Shaping an antibody Fv against a glutaredoxin

The target is a glutaredoxin from Gammaproteobacteria, a member of a family of small redox proteins. Its site spans a helix, neighbouring strands and loops, and the end of the chain.

Target sequence: MPRYILDESKIHPRIQSTVENSFREVVEEVISMVEKEPVVVIGMAGNPNCKRACKILDKQKKAYRYVEYGSYLKEWRKRNALKMWTGWKTFPMVFIDGILIGGAEDLKKWGQGE

Starting Fv: VH: QVQLQQSGAELVKPGASVKISCKASGYTFIYARDNWVKQRPGKGLEWIGQIFLSDGDTNYNGKFKGKATLTADKSSSTAYMQFSSLTSEDSAVYFCARRVVSFEGLKFYWGQGTTLTVSS VL: DIQMTQTTSSLSASLGDRVSISCRASQDISMFFNWYQQKPDGTVKLLIHYTAHLESGVPSRFSGSGFGTDYSLTITNLEQEDIATYFCQQTLSLPYTFGAGTKLEIK

The two are predicted to dock like this:
């Protein structure tokens, strides 16, 4: 069952360009990384679960690319764009082989064969 | 709906060169990679190499290095595989398989295959 | 190179059956593992990506599982359209490698 997204026909033309363009660049940055890298961890500074996700991957001796989009007070618009794109509301966002598997807890479960 | 269209069957003599194309219809991809696969009867599937459409970066199976050359035209979303110094062992069906990452997620496409016959 | 072994080259089953196709890697491939279907007309499609992720348009009667070196494809409620050859592939390290294939036939 697909997640709810407001139909473009229900967005007023005056703001449609603003809605479309406000986050494309950061989403494309992540897409380019996911295209190239087997494991990508998208995080933010000062987030314990981002550190935990990296620790899980380090313990499993898995190579990964870690990228931060700011901290609590910085780059929140970029982080909001990523949340709106993926529908995942927290950090980290962990991609394995092009698939968003979730956050640190989901990564832990995945590594246990779940 | 996106389909990969490969160029038609080739019948060539030993020592010749051939260039096989793989084109997407319907969409232009930026963040995609093409994998090329060889299939001979009784020999299964062999991975030849891959090319990233975004920057032209390539990786080759060492078995095909120097035999196959992968190139791409990003503006037309077309990938090419060129073979040189063909022998009868190069007779096979060749597939392109494309992995695309977009805002809609991960998608995979296969071409219909291109039959190459190398015959005296 | 990582060797992929499908010990069963041919498998016969009846419509409605449940079958499983096995594939073993020569070393741990960390679930970087795909299943492909090749129909008798030669067309190929990806069925399952990263061990267990069913591709769009693939019937839910197909499923994948595995861990480490041992992987399997399961088909329940077999249908006539499932007549095909099934190939496994590891995608952890270059060169990517395929199993030799398992041909599924309906009795």
């Amino acid at each position: 069952m697909p997640r709810y997204i407001l139909d473009e026909s229900k967005i007023h033309p005056r703001i449609q360009s603003t809605v479309e363009n406000s986050f494309r660049e950061v989403v494309e940055e992540v897409i380019s990384m996911v295209e190239k890298e087997p494991v990508v961890v998208i995080g933010m500074a000062g987030n314990p679960n981002c550190k935990r996700a990296c620790k899980i991957l380090d313990k499993q001796k898995k190579a990964y690319r870690y990228v931060e989009y700011g901290s609590y007070l910085k780059e929140w618009r970029k982080r909001n764009a990523l949340k709106m794109w993926t529908g995942w509301k927290t950090f980290p966002m962990v991609f394995i082989d092009g698939i968003l598997i979730g956050g640190a807890e989901d990564l832990k479960k995945w590594g246990q064969g779940e | 709906q996106v389909q990969l269209q490969q160029s038609g069957a080739e019948l060539v003599k030993p020592g010749a060169s051939v260039k096989i194309s793989c084109k997407a219809s319907g969409y232009t991809f930026i963040y995609a990679r093409d994998n090329w696969v060889k299939q001979r009867p009784g020999k299964g599937l062999e991975w030849i190499g891959q090319i990233f459409l975004s920057d032209g970066d390539t990786n080759y199976n060492g078995k095909f290095k120097g035999k196959a050359t992968l190139t791409a035209d990003k503006s037309s979303s077309t990938a090419y595989m060129q073979f040189s110094s063909l022998t009868s062992e190069d007779s096979a069906v060749y597939f392109c398989a494309r992995r695309v990452v977009s805002f809609e997620g991960l998608k995979f496409y296969w071409g219909q295959g291109t039959t190459l016959t190398v015959s005296s | 190179d990582i060797q992929m072994t499908q010990t069963t080259s041919s498998l016969s089953a009846s419509l409605g059956d449940r079958v499983s196709i096995s594939c073993r890697a020569s070393q741990d491939i960390s679930m970087f593992f795909n299943w492909y279907q090749q129909k008798p007309d030669g067309t190929v499609k990806l069925l399952i990506h990263y061990t267990a992720h069913l591709e769009s348009g693939v019937p839910s009667r197909f499923s994948g599982s595995g861990f480490g070196t041992d992987y399997s494809l399961t088909i329940t409620n077999l249908e006539q359209e499932d007549i095909a050859t099934y190939f496994c592939q590891q995608t952890l390290s270059l060169p990517y490698t395929f199993g030799a294939g398992t041909k599924l036939e309906i009795k």

Numbering runs sequentially along each chain, not by an antibody scheme. Binder positions carry VH or VL, and unlabelled residues belong to the target. All structures and binding outcomes here are computed, not measured.

At the start, VH lies against the helix bearing Ile31, Glu35 and Lys36, while VL covers Ile96, Asp97, Ile99 and Trp110. Each trial mutates the best design so far, the incumbent.

The first trial changes VH arginine 33 to lysine and VH aspartate 55 to threonine. The model predicts a far looser grip. The arginine's hydrogen bond to the Glu35 backbone and the aspartate's salt bridge to Lys36 both fade to glancing contacts, and the pose shifts. Lysine keeps the charge but perhaps lacks the right geometry, while threonine has no charge to offer.

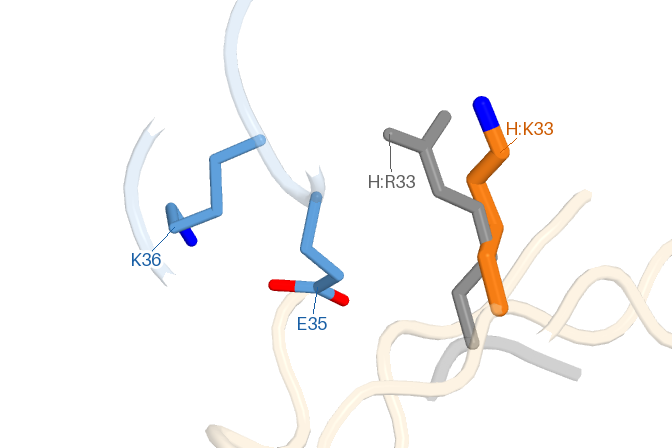
VH arginine 33 to lysine near Glu35 and Lys36, with the old side chain gray, the new one orange and target residues blue. Each close-up shows one of several predicted models, with close polar atoms joined by dashes; the text follows the consensus of the predictions, so the two can differ.

Next come VL serine 30 to aspartate and VL tyrosine 50 to phenylalanine. This variant should bind more tightly. Where serine only brushed Lys62, aspartate forms a salt bridge, and its backbone hydrogen-bonds to Trp110. Phenylalanine keeps tyrosine's contacts with Ile96, Asp97 and Trp110 and adds Ile99, plausibly suiting this mostly greasy patch. Both mutations carry forward.

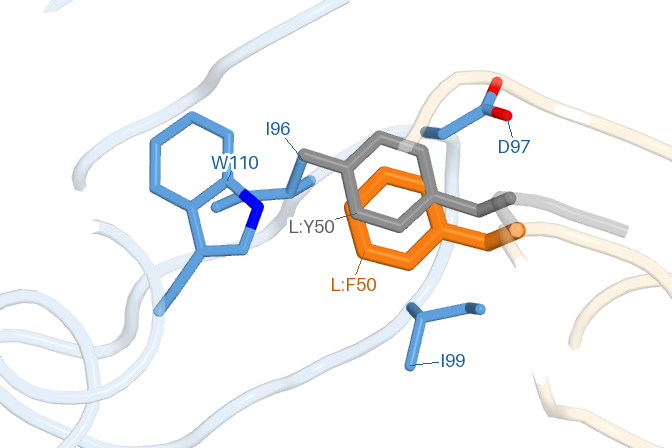
VL tyrosine 50 to phenylalanine among Ile96, Asp97, Ile99 and Trp110.

Now VH tyrosine 31 goes to serine, VH arginine 99 to methionine and VL phenylalanine 32 to glycine. The forecast is much poorer binding, and the model cannot place the Fv reliably. The tyrosine rested on Ile31, Ser32 and Glu35, the arginine paired with Asp97, and the phenylalanine covered Pro38, Ile96 and Asp97. Losing two rings and a charge probably removes too much support.

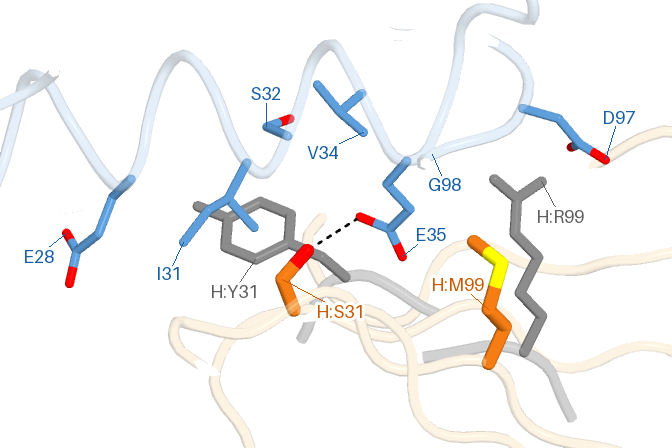
VH tyrosine 31 to serine and VH arginine 99 to methionine, with Ile31, Ser32, Glu35 and Asp97.

With VH alanine 32 to valine and VH arginine 99 to serine, the variant is predicted to be far weaker. Again no trustworthy pose emerges. The alanine only grazed Glu35, so the shared loss of the Asp97 salt bridge is the natural suspect, though valine might also crowd the loop.

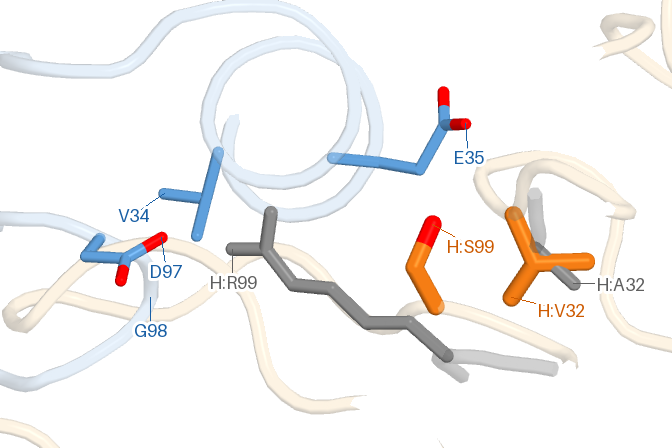
VH arginine 99 to serine and VH alanine 32 to valine, overlaid on the incumbent's pose near Glu35 and Asp97.

Another trial takes VH phenylalanine 52 to tyrosine, VH aspartate 55 to tyrosine and VH aspartate 57 to valine. The expected grip is much looser, with the pose unresolved. The phenylalanine lay against Glu35 and Lys36, and both aspartates paired with Lys36. Neutral replacements would leave that lysine without its partners.

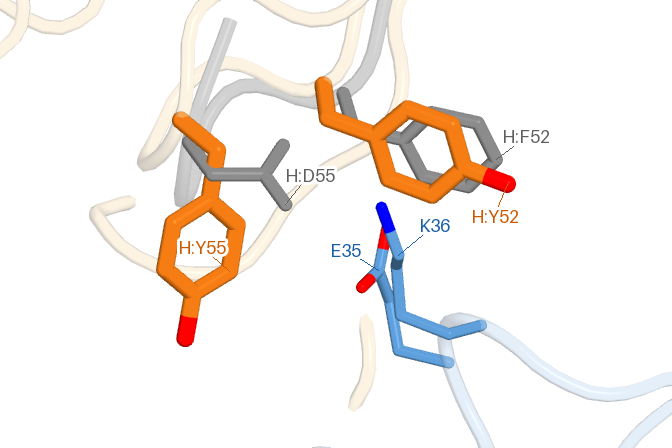
VH aspartate 55 to tyrosine and VH phenylalanine 52 to tyrosine, overlaid on the incumbent's pose beside Glu35 and Lys36.

Then come VH leucine 53 to phenylalanine, VL methionine 31 to arginine and VL phenylalanine 50 to leucine. Together they should tighten binding. Methionine hardly reached Trp110, whereas arginine lies against it and hydrogen-bonds to its backbone. Leucine preserves the phenylalanine's contacts, and VH 53 has no lasting contact either way. Elsewhere, VH Arg33 gains a salt bridge to Glu35, and both it and VH Arg99 add hydrogen bonds there. Credit cannot be divided, and all three mutations join the incumbent.

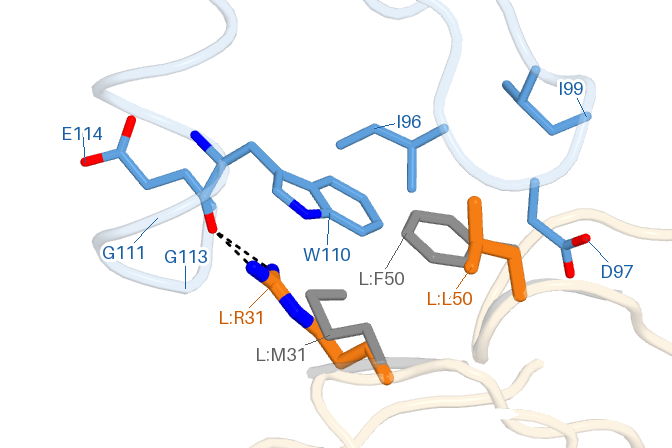
VL phenylalanine 50 to leucine and VL methionine 31 to arginine, with Ile96, Asp97, Ile99 and Trp110.

The next set is VH arginine 33 to valine, VL arginine 31 to tryptophan and VL phenylalanine 32 to arginine. Predicted binding is much poorer. Valine gives up the bonds to Glu35. Tryptophan touches Trp110, Gly113 and Glu114 but drops the backbone hydrogen bond, and the new arginine keeps only Ile96. VH Arg99 also loses its bridge to Asp97. A few contacts gained elsewhere apparently cannot compensate.

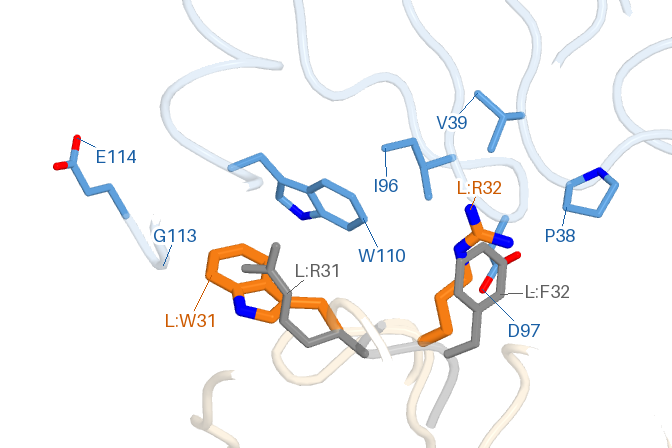
VL arginine 31 to tryptophan and VL phenylalanine 32 to arginine, near Pro38, Ile96, Asp97 and Trp110.

Changing VH arginine 33 to tyrosine and VH leucine 106 to glutamine probably makes a weaker binder. Tyrosine leans on Lys36 instead of bonding to Glu35, and glutamine lets go of Gly98. VH Arg99 loses its bonds to Glu35 and Asp97 too, suggesting that the two arginines work as a network.

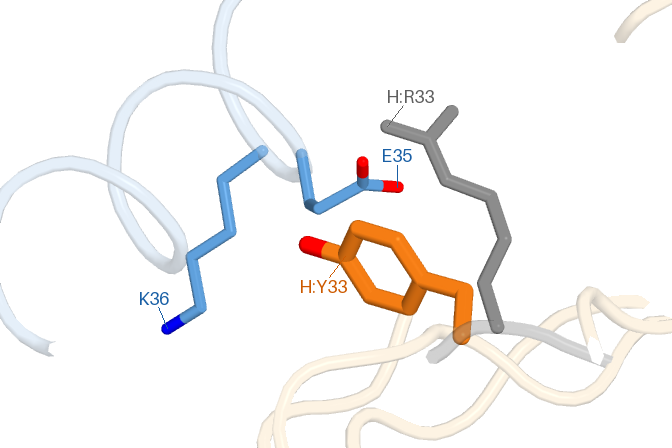
VH arginine 33 to tyrosine beside Glu35 and Lys36.

Within VL, arginine 31 now becomes glutamine, leucine 50 tyrosine and alanine 52 serine. The modelled grip loosens. Tyrosine retains leucine's contacts and adds a hydrogen bond to Trp110, but glutamine and serine only skim that residue. The arginine's lost hold may outweigh the new bond.

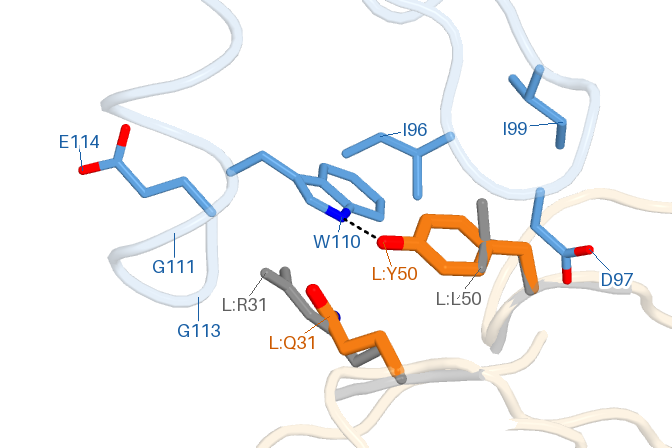
VL leucine 50 to tyrosine and VL arginine 31 to glutamine around Ile96, Ile99 and Trp110.

Pairing VL arginine 31 to glycine with VL phenylalanine 32 to tyrosine should weaken binding. Glycine has no side chain to reach Trp110, and tyrosine keeps Ile96 and Asp97 but loses Pro38. Either loss could matter.

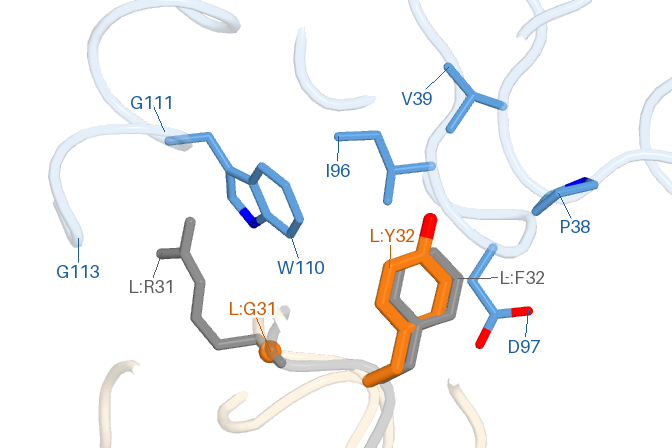
VL phenylalanine 32 to tyrosine and VL arginine 31 to glycine, with Pro38, Ile96, Asp97 and Trp110.

For VH lysine 107 to glutamine with VL alanine 52 to asparagine, the prediction is improved binding. Neither old residue held the target, nor does the glutamine, but asparagine settles against Trp110. VL His53 joins it, and VL Arg31 adds a hydrogen bond to the Glu114 backbone, although VH Arg33 loses one to Glu35. Fuller coverage of Trp110 may explain the gain. Both mutations are kept.

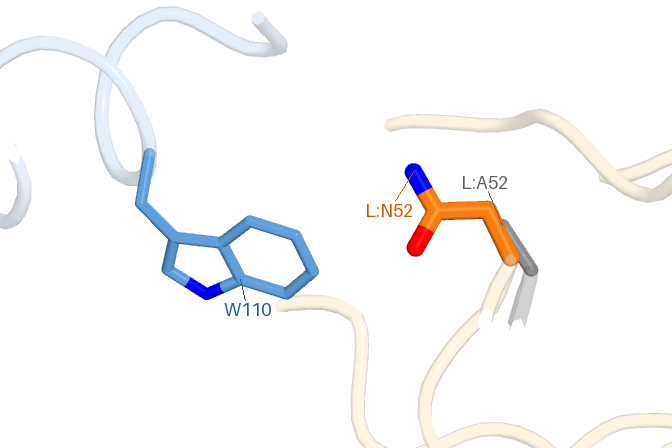
VL alanine 52 to asparagine beside Trp110.

With VH isoleucine 30 to methionine and VH aspartate 55 to glutamate, the variant is probably an equally good binder. VH 30 stays clear of the target, and glutamate preserves the Lys36 salt bridge, so charge seems to matter more than length. The incumbent stays.

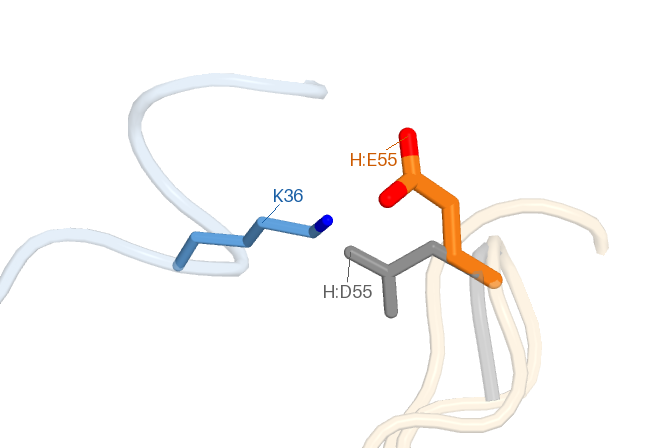
VH aspartate 55 to glutamate beside Lys36.

After VH tyrosine 31 to phenylalanine and VH valine 101 to isoleucine, the predicted grip is about the same. Phenylalanine keeps the ring's helix contacts and adds Glu28, while isoleucine covers Ile31, Val34 and Glu35 as valine did. Similar nonpolar shapes seem interchangeable here. Neither mutation is adopted.

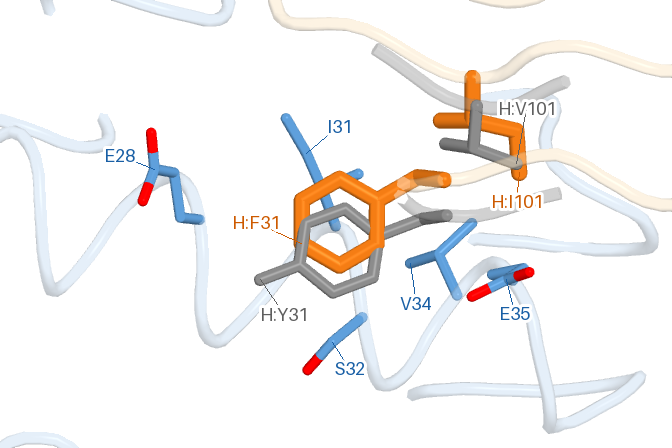
VH tyrosine 31 to phenylalanine and VH valine 101 to isoleucine along Glu28, Ile31, Ser32, Val34 and Glu35.

Back in VL, aspartate 30 goes to serine, arginine 31 to glycine and leucine 50 to tyrosine. This variant should bind less tightly. The Lys62 salt bridge disappears, as does the arginine's hold on Trp110, Gly113 and Glu114. Tyrosine again hydrogen-bonds to Trp110, but it loses Ile99, and VL His53 slips off Trp110.

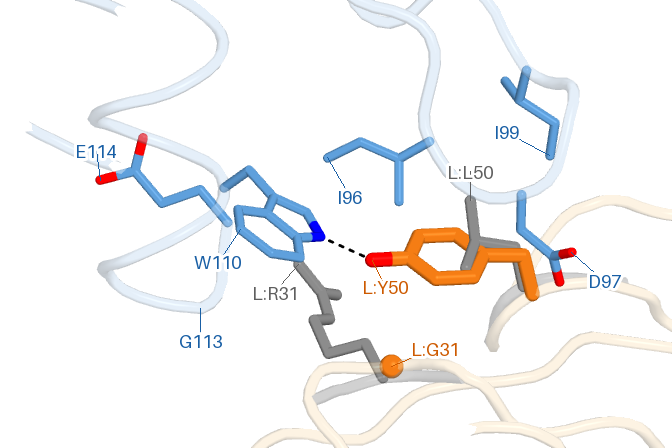
VL leucine 50 to tyrosine and VL arginine 31 to glycine, with Ile99, Trp110, Gly113 and Glu114.

A further trial combines VH aspartate 57 to tyrosine, VH leucine 106 to asparagine and VL arginine 31 to leucine. The computed result is poorer binding. Tyrosine forfeits a Lys36 salt bridge, and the new leucine touches Trp110 but cannot make arginine's hydrogen bonds. Asparagine keeps Gly98 and bonds to the Asp97 backbone, while VL His49 loses its own bond there.

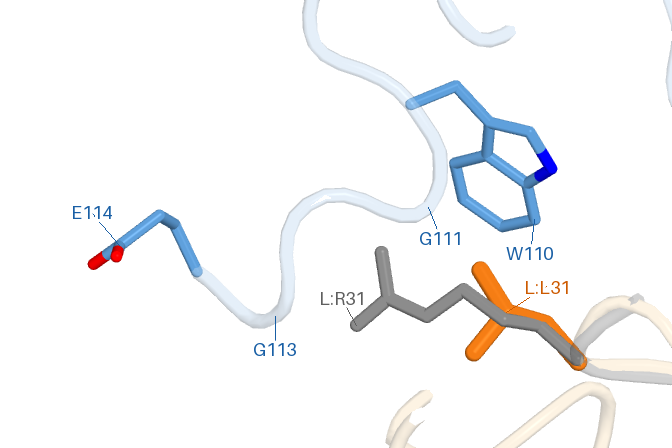
VL arginine 31 to leucine near Trp110, Gly113 and Glu114.

In VL, phenylalanine 32 then becomes tyrosine, histidine 49 lysine and asparagine 52 phenylalanine. This is probably the weaker binder. Tyrosine again loses Pro38. The framework histidine hydrogen-bonded to Asp97's side chain and backbone, whereas lysine, despite its complementary charge, touches only Ile99. Phenylalanine still meets Trp110, but VL Arg31 loses Gly113 and Glu114.

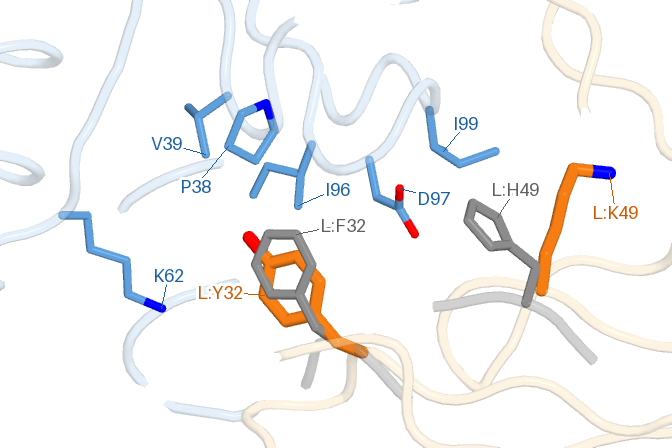
VL phenylalanine 32 to tyrosine and VL histidine 49 to lysine, with Pro38, Ile96, Asp97 and Ile99.

The best design overall adds VH Phe53 and Gln107 and VL Asp30, Arg31, Leu50 and Asn52 to the start. It is predicted to bind far better than the starting Fv, with a confidently modelled interface.

Final Fv: VH: QVQLQQSGAELVKPGASVKISCKASGYTFIYARDNWVKQRPGKGLEWIGQIFFSDGDTNYNGKFKGKATLTADKSSSTAYMQFSSLTSEDSAVYFCARRVVSFEGLQFYWGQGTTLTVSS VL: DIQMTQTTSSLSASLGDRVSISCRASQDIDRFFNWYQQKPDGTVKLLIHLTNHLESGVPSRFSGSGFGTDYSLTITNLEQEDIATYFCQQTLSLPYTFGAGTKLEIK

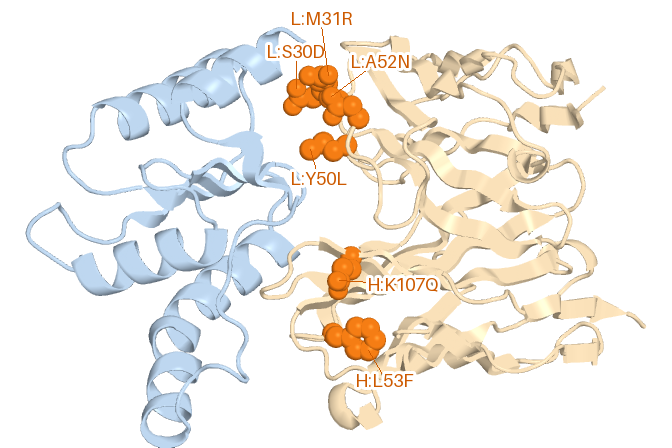
The final complex, with the target pale blue, the binder pale orange and the changed side chains as orange spheres.

Every trial bundles mutations, so lessons about single positions are inferences. The predictions favor matching the target's charges: arginines at VH 33 and 99 for Glu35 and Asp97, acids at VH 55 and 57 for Lys36, and aspartate at VL 30 for Lys62. They favor keeping VL His49 on Asp97 and surrounding Trp110 with VL Arg31, Asn52 and His53.

Between these polar anchors, they favor a ring at VH 31 and valine or isoleucine at VH 101 against the helix, phenylalanine at VL 32 over Pro38, and leucine at VL 50 against Ile96 and Ile99. They argue against neutralizing the charge pairs or replacing VL Arg31, and against assuming that a bigger side chain or one extra hydrogen bond will repay the loss.